# Side-chain changes in a minibinder against a Nudix hydrolase domain

How can a small protein fit a surface where charged side chains lie beside nonpolar patches and exposed backbone? Covering nonpolar groups is generally favorable, but polar groups that lose their water need new partners. This is the problem posed by the target, a Nudix hydrolase domain-containing protein from Bacillales. All structures and binding effects described here are computed rather than measured.

Target sequence: MEVWDLYDGERNPLGKKHIRGNKLQPGEFHIVVEVITLNADGRIFMTQRDPAKPLPMLWETTGGSVVAGESSLMGALRELEEETGLLARPEELRFLGKMKGGNYFLDSYVWRCKESIDLDALQLQPGEVCAAQLVNWIEFQQMNRERLIVPSVYQRMEHYFEKLASFSTYAWDGSFR

Starting binder, 66 residues: MKTFTREEIESILTDEVDPPEYDAWLYVDAYLIEIIGKGDKAEVSEEELKKAADAAKEMIEEAKNQ

The predicted pose of the binder on its target:
């Protein structure tokens, strides 16, 4: 049983628990997160939605709901580990921005990995993620033209392009691509 | 055909999508992008919106049964 903390439209805590699967009322919001993971060489880490999920087989970034009692950042780290087995340190994630939907706030983070991601060593979550790959920006745009990317993921990646480009061109530990 | 705002369409789809969670938000947002793009309004029939909401509900229910 997954439980969420709820917020009002100004992101003030409402002090009430919400069981996932129950309807959210107008004016009730929960927090969702995404993590845009960049490989050490600046390529975008993408995961493919399992055939059994809504929007099957489309490619996306890591994302999910923040559970009750955890911060947005901790939820981002948890979702990343659960879906892929990748372990980031809290200080390695940078906040990109937030967006608001009908009953949710979305916090977006970027993680620029110091090490190259070993795709063969990932622990992809069965029933959730069926594949992973690394793509550069040109390949990413082509995938979208082929309708292979979750549309809102692509739109957010475009929205954050300037920030993401700055992270992909800087070495977090002083190394270069 | 009627003119609906982005907020009106989102509200209609959200009311019909169950459960309202991350995957459901991805679907709602995908539909909004398809019919409005980055705009604020779209001209659609109430019947089309109902069909879209029903399709979203069915897709999410099918995913949960696997």
């Amino acid at each position: 049983m997954e439980v969420w903390d709820l917020y009002d439209g100004e992101r003030n805590p409402l002090g009430k628990k919400h069981i996932r699967g129950n309807k959210l009322q107008p004016g009730e919001f929960h927090i969702v997160v995404e993590v845009i993971t960049l490989n050490a060489d600046g390529r975008i880490f993408m995961t493919q939605r399992d055939p059994a999920k809504p929007l099957p087989m489309l490619w996306e970034t890591t994302g999910g709901s923040v559970v009750a009692g955890e911060s947005s950042l901790m939820g981002a780290l948890r979702e990343l580990e659960e879906e892929t087995g990748l372990l980031a340190r809290p200080e390695e994630l940078r906040f990109l921005g937030k967006m608001k939907g009908g009953n949710y706030f979305l916090d977006s983070y970027v993680w620029r990995c110091k090490e190259s991601i070993d795709l063969d060593a990932l622990q992809l979550q069965p029933g959730e993620v069926c594949a992973a790959q690394l793509v550069n920006w040109i390949e990413f745009q082509q995938m979208n033209r082929e309708r292979l990317i979750v549309p809102s993921v692509y739109q957010r990646m475009e929205h954050y392009f300037e920030k993401l480009a700055s992270f992909s061109t800087y070495a977090w530990d002083g190394s270069f691509r | 055909m009627k003119t609906f705002t982005r907020e009106e369409i989102e509200s209609i789809l959200t009311d019909e999508v169950d459960p309202p969670e991350y995957d459901a938000w991805l679907y709602v947002d995908a539909y909004l992008i398809e019919i409005i793009g980055k705009g604020d309004k779209a001209e659609v029939s109430e019947e089309e919106l109902k069909k879209a909401a029903d399709a979203a509900k069915e897709m999410i229910e099918e995913a949960k049964n696997q």

Each variant is made from and compared with the working design, the best one so far. Changed positions always belong to the binder.

## D to W at position 23

D23, in helix 2, forms salt bridges with target R49 and K53 and rests against P54. Tryptophan greatly reduces predicted binding, leaving no reliable bound structure. Its large ring probably fits poorly among these charged neighbors. The starting design stays.

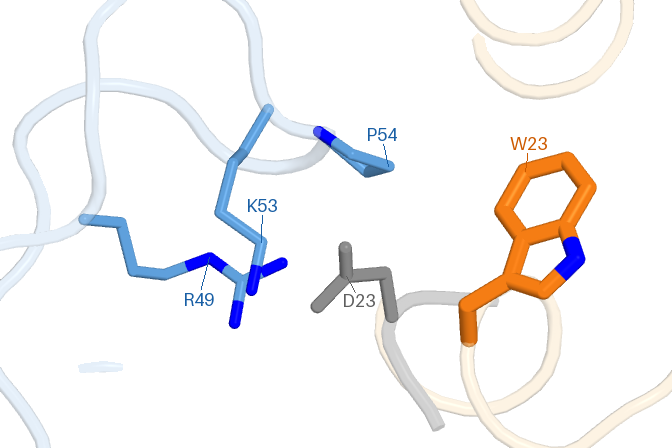
D to W at position 23, with the old side chain gray, the new one orange, and target R49, K53 and P54 blue. The close-ups each come from a single predicted structure, whose polar contacts are dashed; the text goes by what most predictions agree on, which may be fewer bonds.

## E to D at position 21

E21, in the loop before helix 2, contacts target W4 and pairs with target R20. Predicted binding is greatly improved, and D21 enters the working design. It keeps both interactions and also packs against R20, while binder Y22 gains contact with target L106. Being one methylene shorter may let the loop sit more snugly.

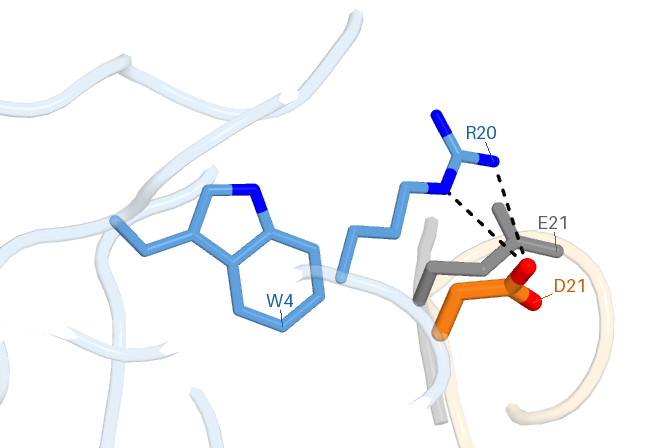
E to D at position 21, beside target W4 and R20.

## E to L at position 10, D to A at position 23

E10, in helix 1, touches target G101 and hydrogen-bonds to the G102 backbone. D23 now pairs with target R20, R49 and K53. The variant is expected to reduce affinity sharply and is dropped. No convincing complex emerges. Two polar attachments are removed together, so neither can be blamed alone.

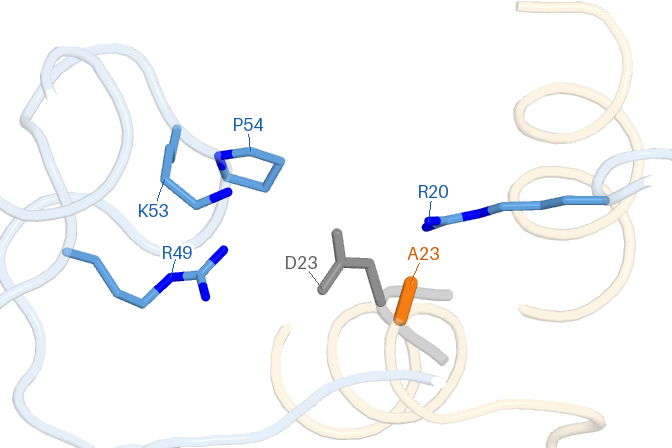
D to A at position 23, near target R20, R49, K53 and P54.

## P to E at position 19

Loop residue P19 has no consistent target contact in the working design. With glutamate, predicted binding is improved, and the change is kept. E19 touches target G21, and binder T14 meets target G102 and N103, although some other contacts disappear. Removing proline's ring may free the backbone to settle differently.

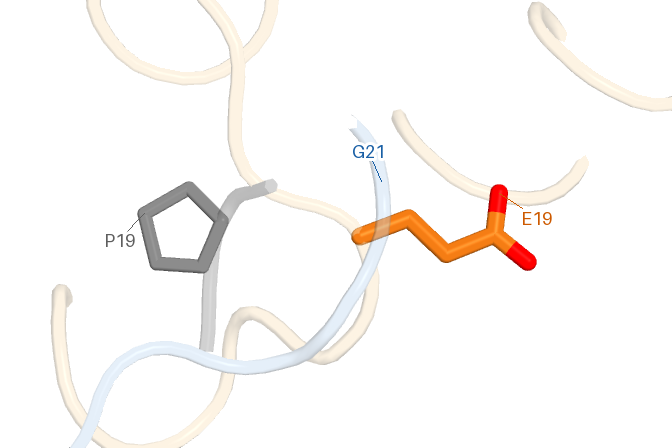
P to E at position 19, near target G21, with the old binder overlaid on the new pose.

## D to E at position 21, D to K at position 23

D21 lies against target W4 and pairs with R20, while D23 bridges target R49 and K53. Predicted binding is greatly reduced, with no dependable pose, and neither change is kept. Both are suspect: one undoes a favorable shortening, and the other brings a positive charge toward positive neighbors.

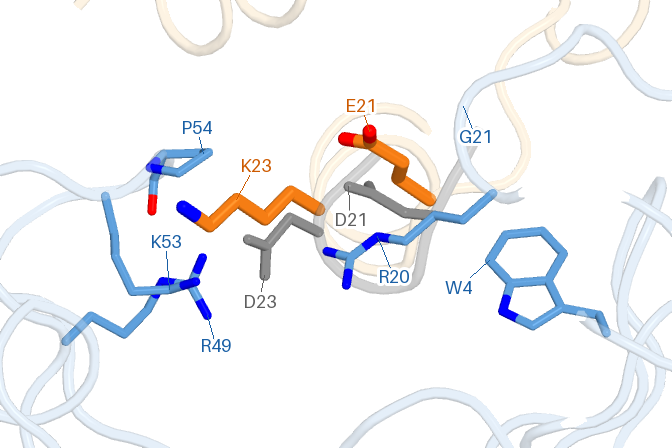
D to E at position 21 and D to K at position 23, overlaid on the earlier pose near target W4, R20, R49 and K53.

## D to G at position 23, D to L at position 29

D23 holds its two salt bridges. Farther along helix 2, D29 hydrogen-bonds to target Y104 and touches S152. A large reduction in affinity is expected, and the variant, which cannot be placed reliably, is discarded. Leucine cannot make D29's hydrogen bond, a possible cause that this pairing does not isolate.

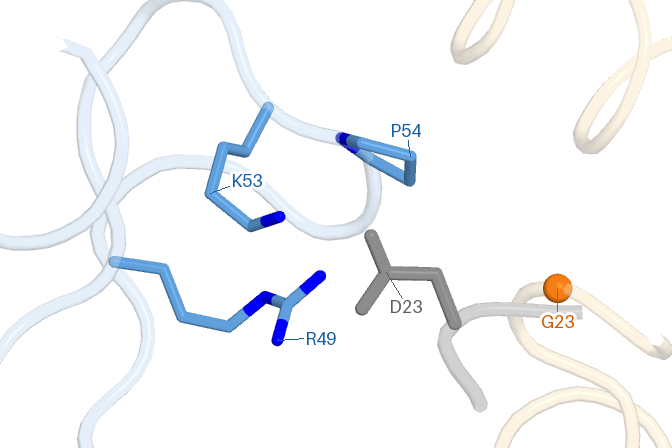
D to G at position 23, overlaid on the earlier pose near target R49, K53 and P54.

## V to E at position 17, K to H at position 38

Both are loop residues: V17 hydrogen-bonds through its backbone to target K23, and K38 pairs with target E158. The changes greatly reduce predicted binding and are dropped. The bound arrangement becomes uncertain. Mostly neutral histidine may weaken the salt bridge, or another acid may disturb the already acidic first loop.

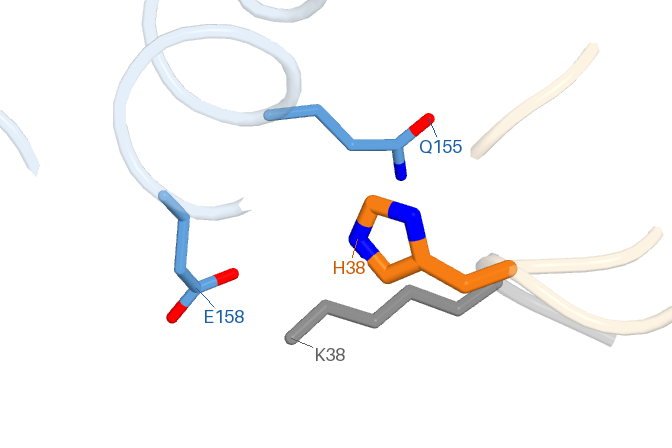
K to H at position 38, overlaid on the earlier pose near target Q155 and E158.

## D to R at position 18

Loop residue D18 holds target K23 through a salt bridge and a hydrogen bond between backbones. Predicted binding is reduced, so D18 stays. Arginine puts a positive charge beside K23, probably turning attraction into repulsion.

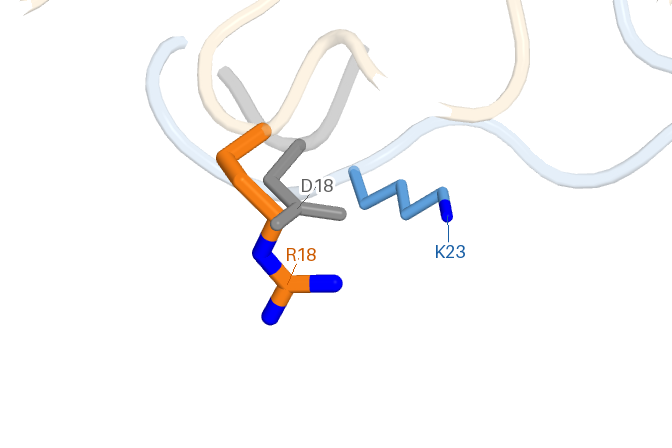
D to R at position 18, beside target K23.

## R to F at position 6, Y to L at position 22

R6, in helix 1, grazes target Q155. Y22, in helix 2, lies against target V32, G63 and G64. This pair is expected to reduce affinity greatly and is set aside, without a trustworthy pose. Glycines expose backbone that a flat ring may cover better than branched leucine, though position 6 could also contribute.

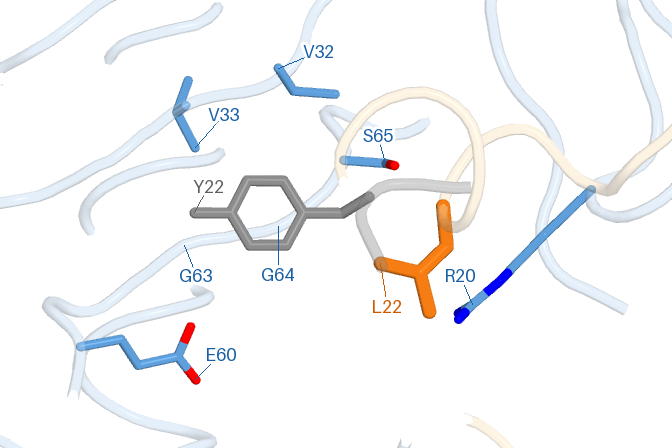
Y to L at position 22, overlaid on the earlier pose near target V32, G63 and G64.

## R to Y at position 6, E to T at position 10

R6 lightly contacts target Q155, while E10 rests on target G101 and G102 and hydrogen-bonds to the latter's backbone. Predicted binding is sharply reduced, and the working design stands. Y6 finds no steady partner, T10 only brushes G102, and binder L26 and Y27 lose interactions with target L55. Threonine may be too short for the hydrogen bond, but its effect is not isolated.

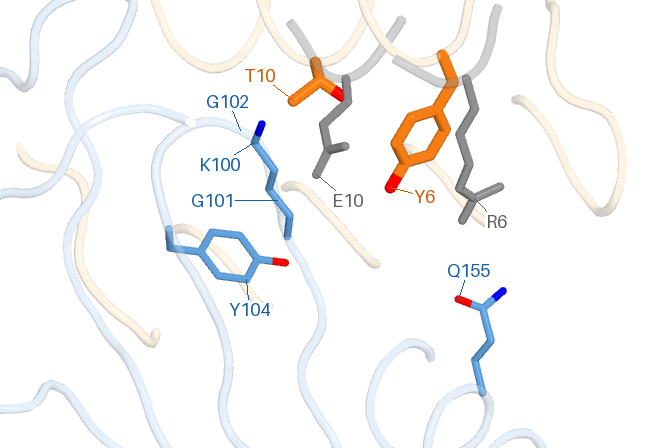
R to Y at position 6 and E to T at position 10, near target G101, G102 and Q155.

## S to Q at position 11

S11, in helix 1, makes no lasting target contact. Glutamine is expected to enhance affinity and is carried forward. Q11 just reaches target G102, while binder E10 loses its packing there. These contacts do not explain the gain.

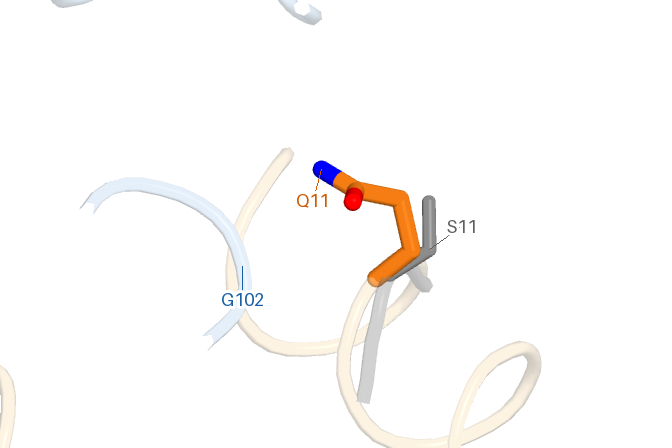
S to Q at position 11, near target G102.

## P to G at position 20, Y to V at position 27

Loop residue P20 contacts target N22, K23 and L24. Y27, in helix 2, covers target P54 and L55 and hydrogen-bonds to the L55 backbone. Predicted binding is improved, and both changes join the working design.

G20 skims target W4, N22 and L24, V27 keeps the packing without the hydrogen bond, and binder W25 gains contact with target L24. Binder D23 now sits near the similarly charged target E128. A more flexible loop or a smaller helix residue could explain the benefit.

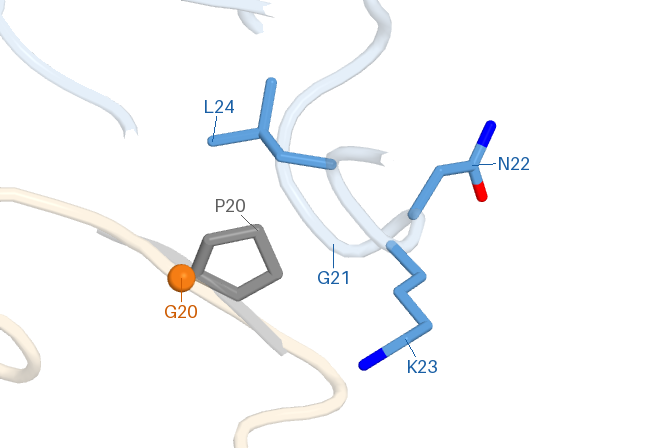
P to G at position 20, near target G21, N22, K23 and L24.

## D to G at position 23

D23 pairs with target R49 and K53, close to E128. Predicted binding is essentially unchanged, and D23 is retained. Glycine makes only faint contact with target R49 and P54.

The salt bridges thus appear dispensable here, perhaps because repulsion from E128 and the cost of shedding water offset them. This casts suspicion on position 29 in the earlier glycine-containing pair, although the working design has changed since then.

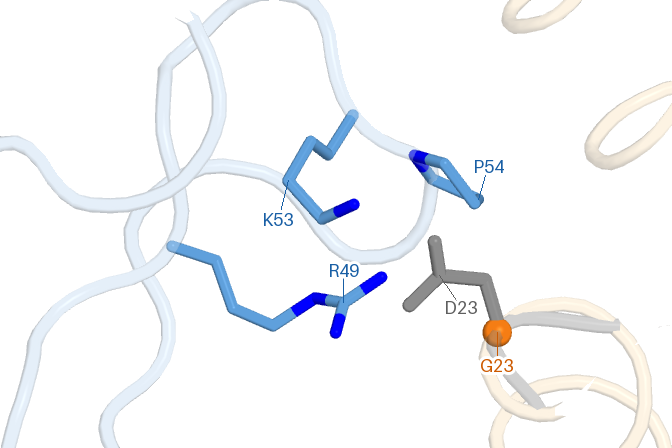
D to G at position 23, near target R49, K53 and P54.

## Y to F at position 22, M to E at position 59

Y22 covers target V32, G63 and G64, and M59, in helix 3, contacts target P54 and L55. The pair leaves predicted binding about the same and is not adopted. F22 preserves the packing, while E59 scarcely reaches L55. The ring at position 22 seems to matter more than its hydroxyl.

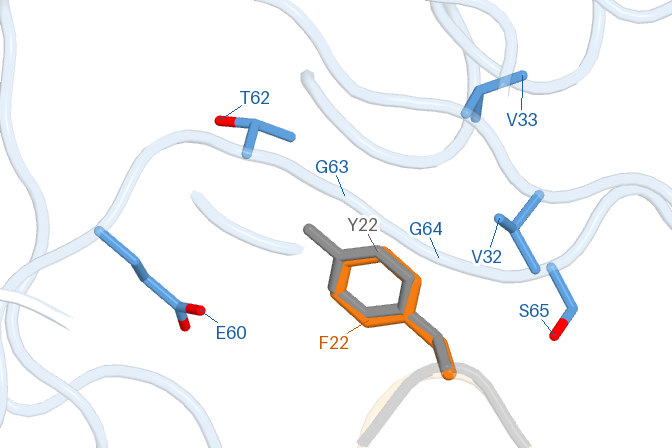
Y to F at position 22, near target V32, G63 and G64.

## M to E at position 59

Here M59, resting on target P54 and L55, changes alone. Expected affinity is about unchanged, and methionine stays. Glutamate only brushes both residues, suggesting that this packing contributes little.

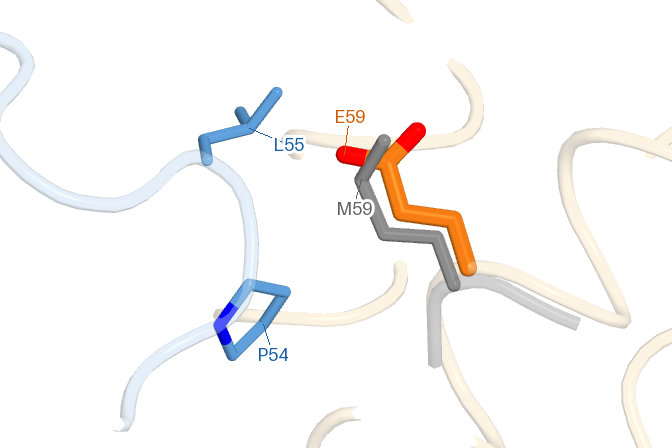
M to E at position 59, near target P54 and L55.

## D to E at position 23, V to A at position 27

D23 bridges target R49 and K53, and V27 sits against target P54 and L55. Predicted binding is greatly reduced, so neither change is kept. E23 retains the salt bridges, but A27 hardly meets L55. Binder T14 loses its packing, and binder D18 its salt bridge. The longer acid may displace the binder, or alanine may leave the nonpolar patch uncovered.

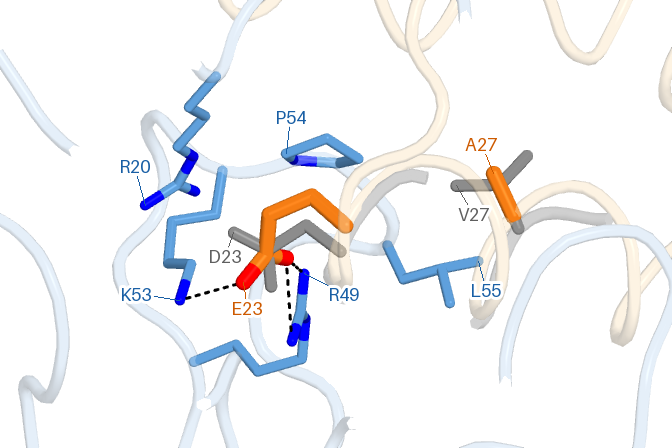
D to E at position 23 and V to A at position 27, near target R49, K53, P54 and L55.

## M to L at position 59

M59 contacts target P54 and L55. With leucine, predicted binding is effectively unchanged, and the working design stands. L59 keeps the P54 contact, again suggesting a tolerant position.

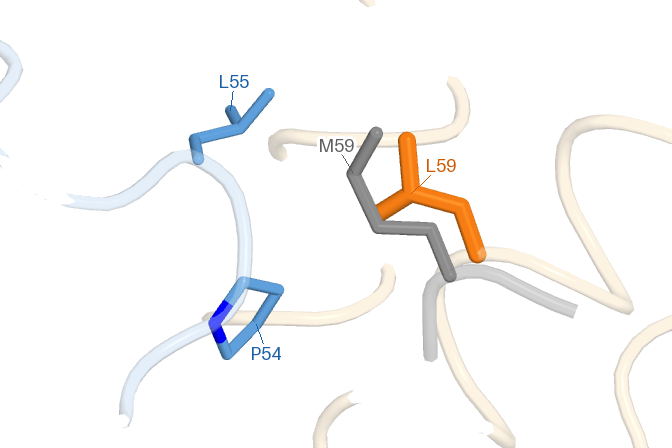
M to L at position 59, near target P54 and L55.

## What the target wants from a binder

The best design carries S to Q at position 11, P to E at position 19, P to G at position 20, E to D at position 21 and Y to V at position 27. Its predicted binding is greatly improved over the start, with a confidently modelled interface.

Final sequence: MKTFTREEIEQILTDEVDEGDYDAWLVVDAYLIEIIGKGDKAEVSEEELKKAADAAKEMIEEAKNQ

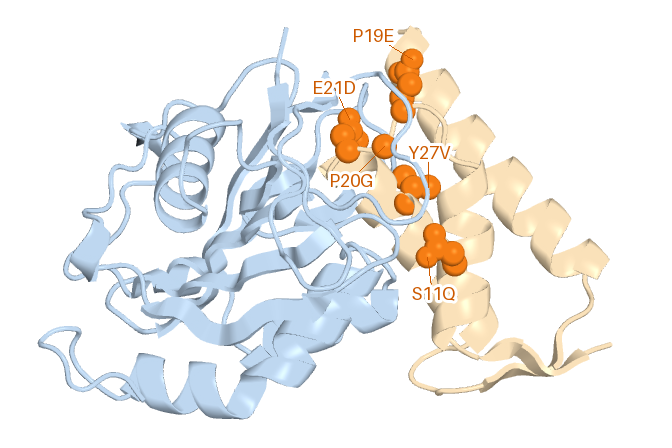
The final complex, with the target pale blue, the binder pale orange and side chains that differ from the start as orange spheres.

The predictions favor an acidic binder loop, with short carboxylates at positions 18 and 21 facing target K23 and R20, and glutamate over proline at 19. They also favor glutamine at 11, and glycine at 20 together with valine at 27, which covers target P54 and L55.

Paired changes suggest, less firmly, keeping an aromatic ring at 22, hydrogen-bonding acids at 10 and 29, and lysine at 38. Binder W25, L26, A30 and I33 supply further packing but are untested. Position 59 is tolerant, and position 23 accepts aspartate or glycine. The predictions argue against arginine at 18, tryptophan at 23 and a longer acid at 21.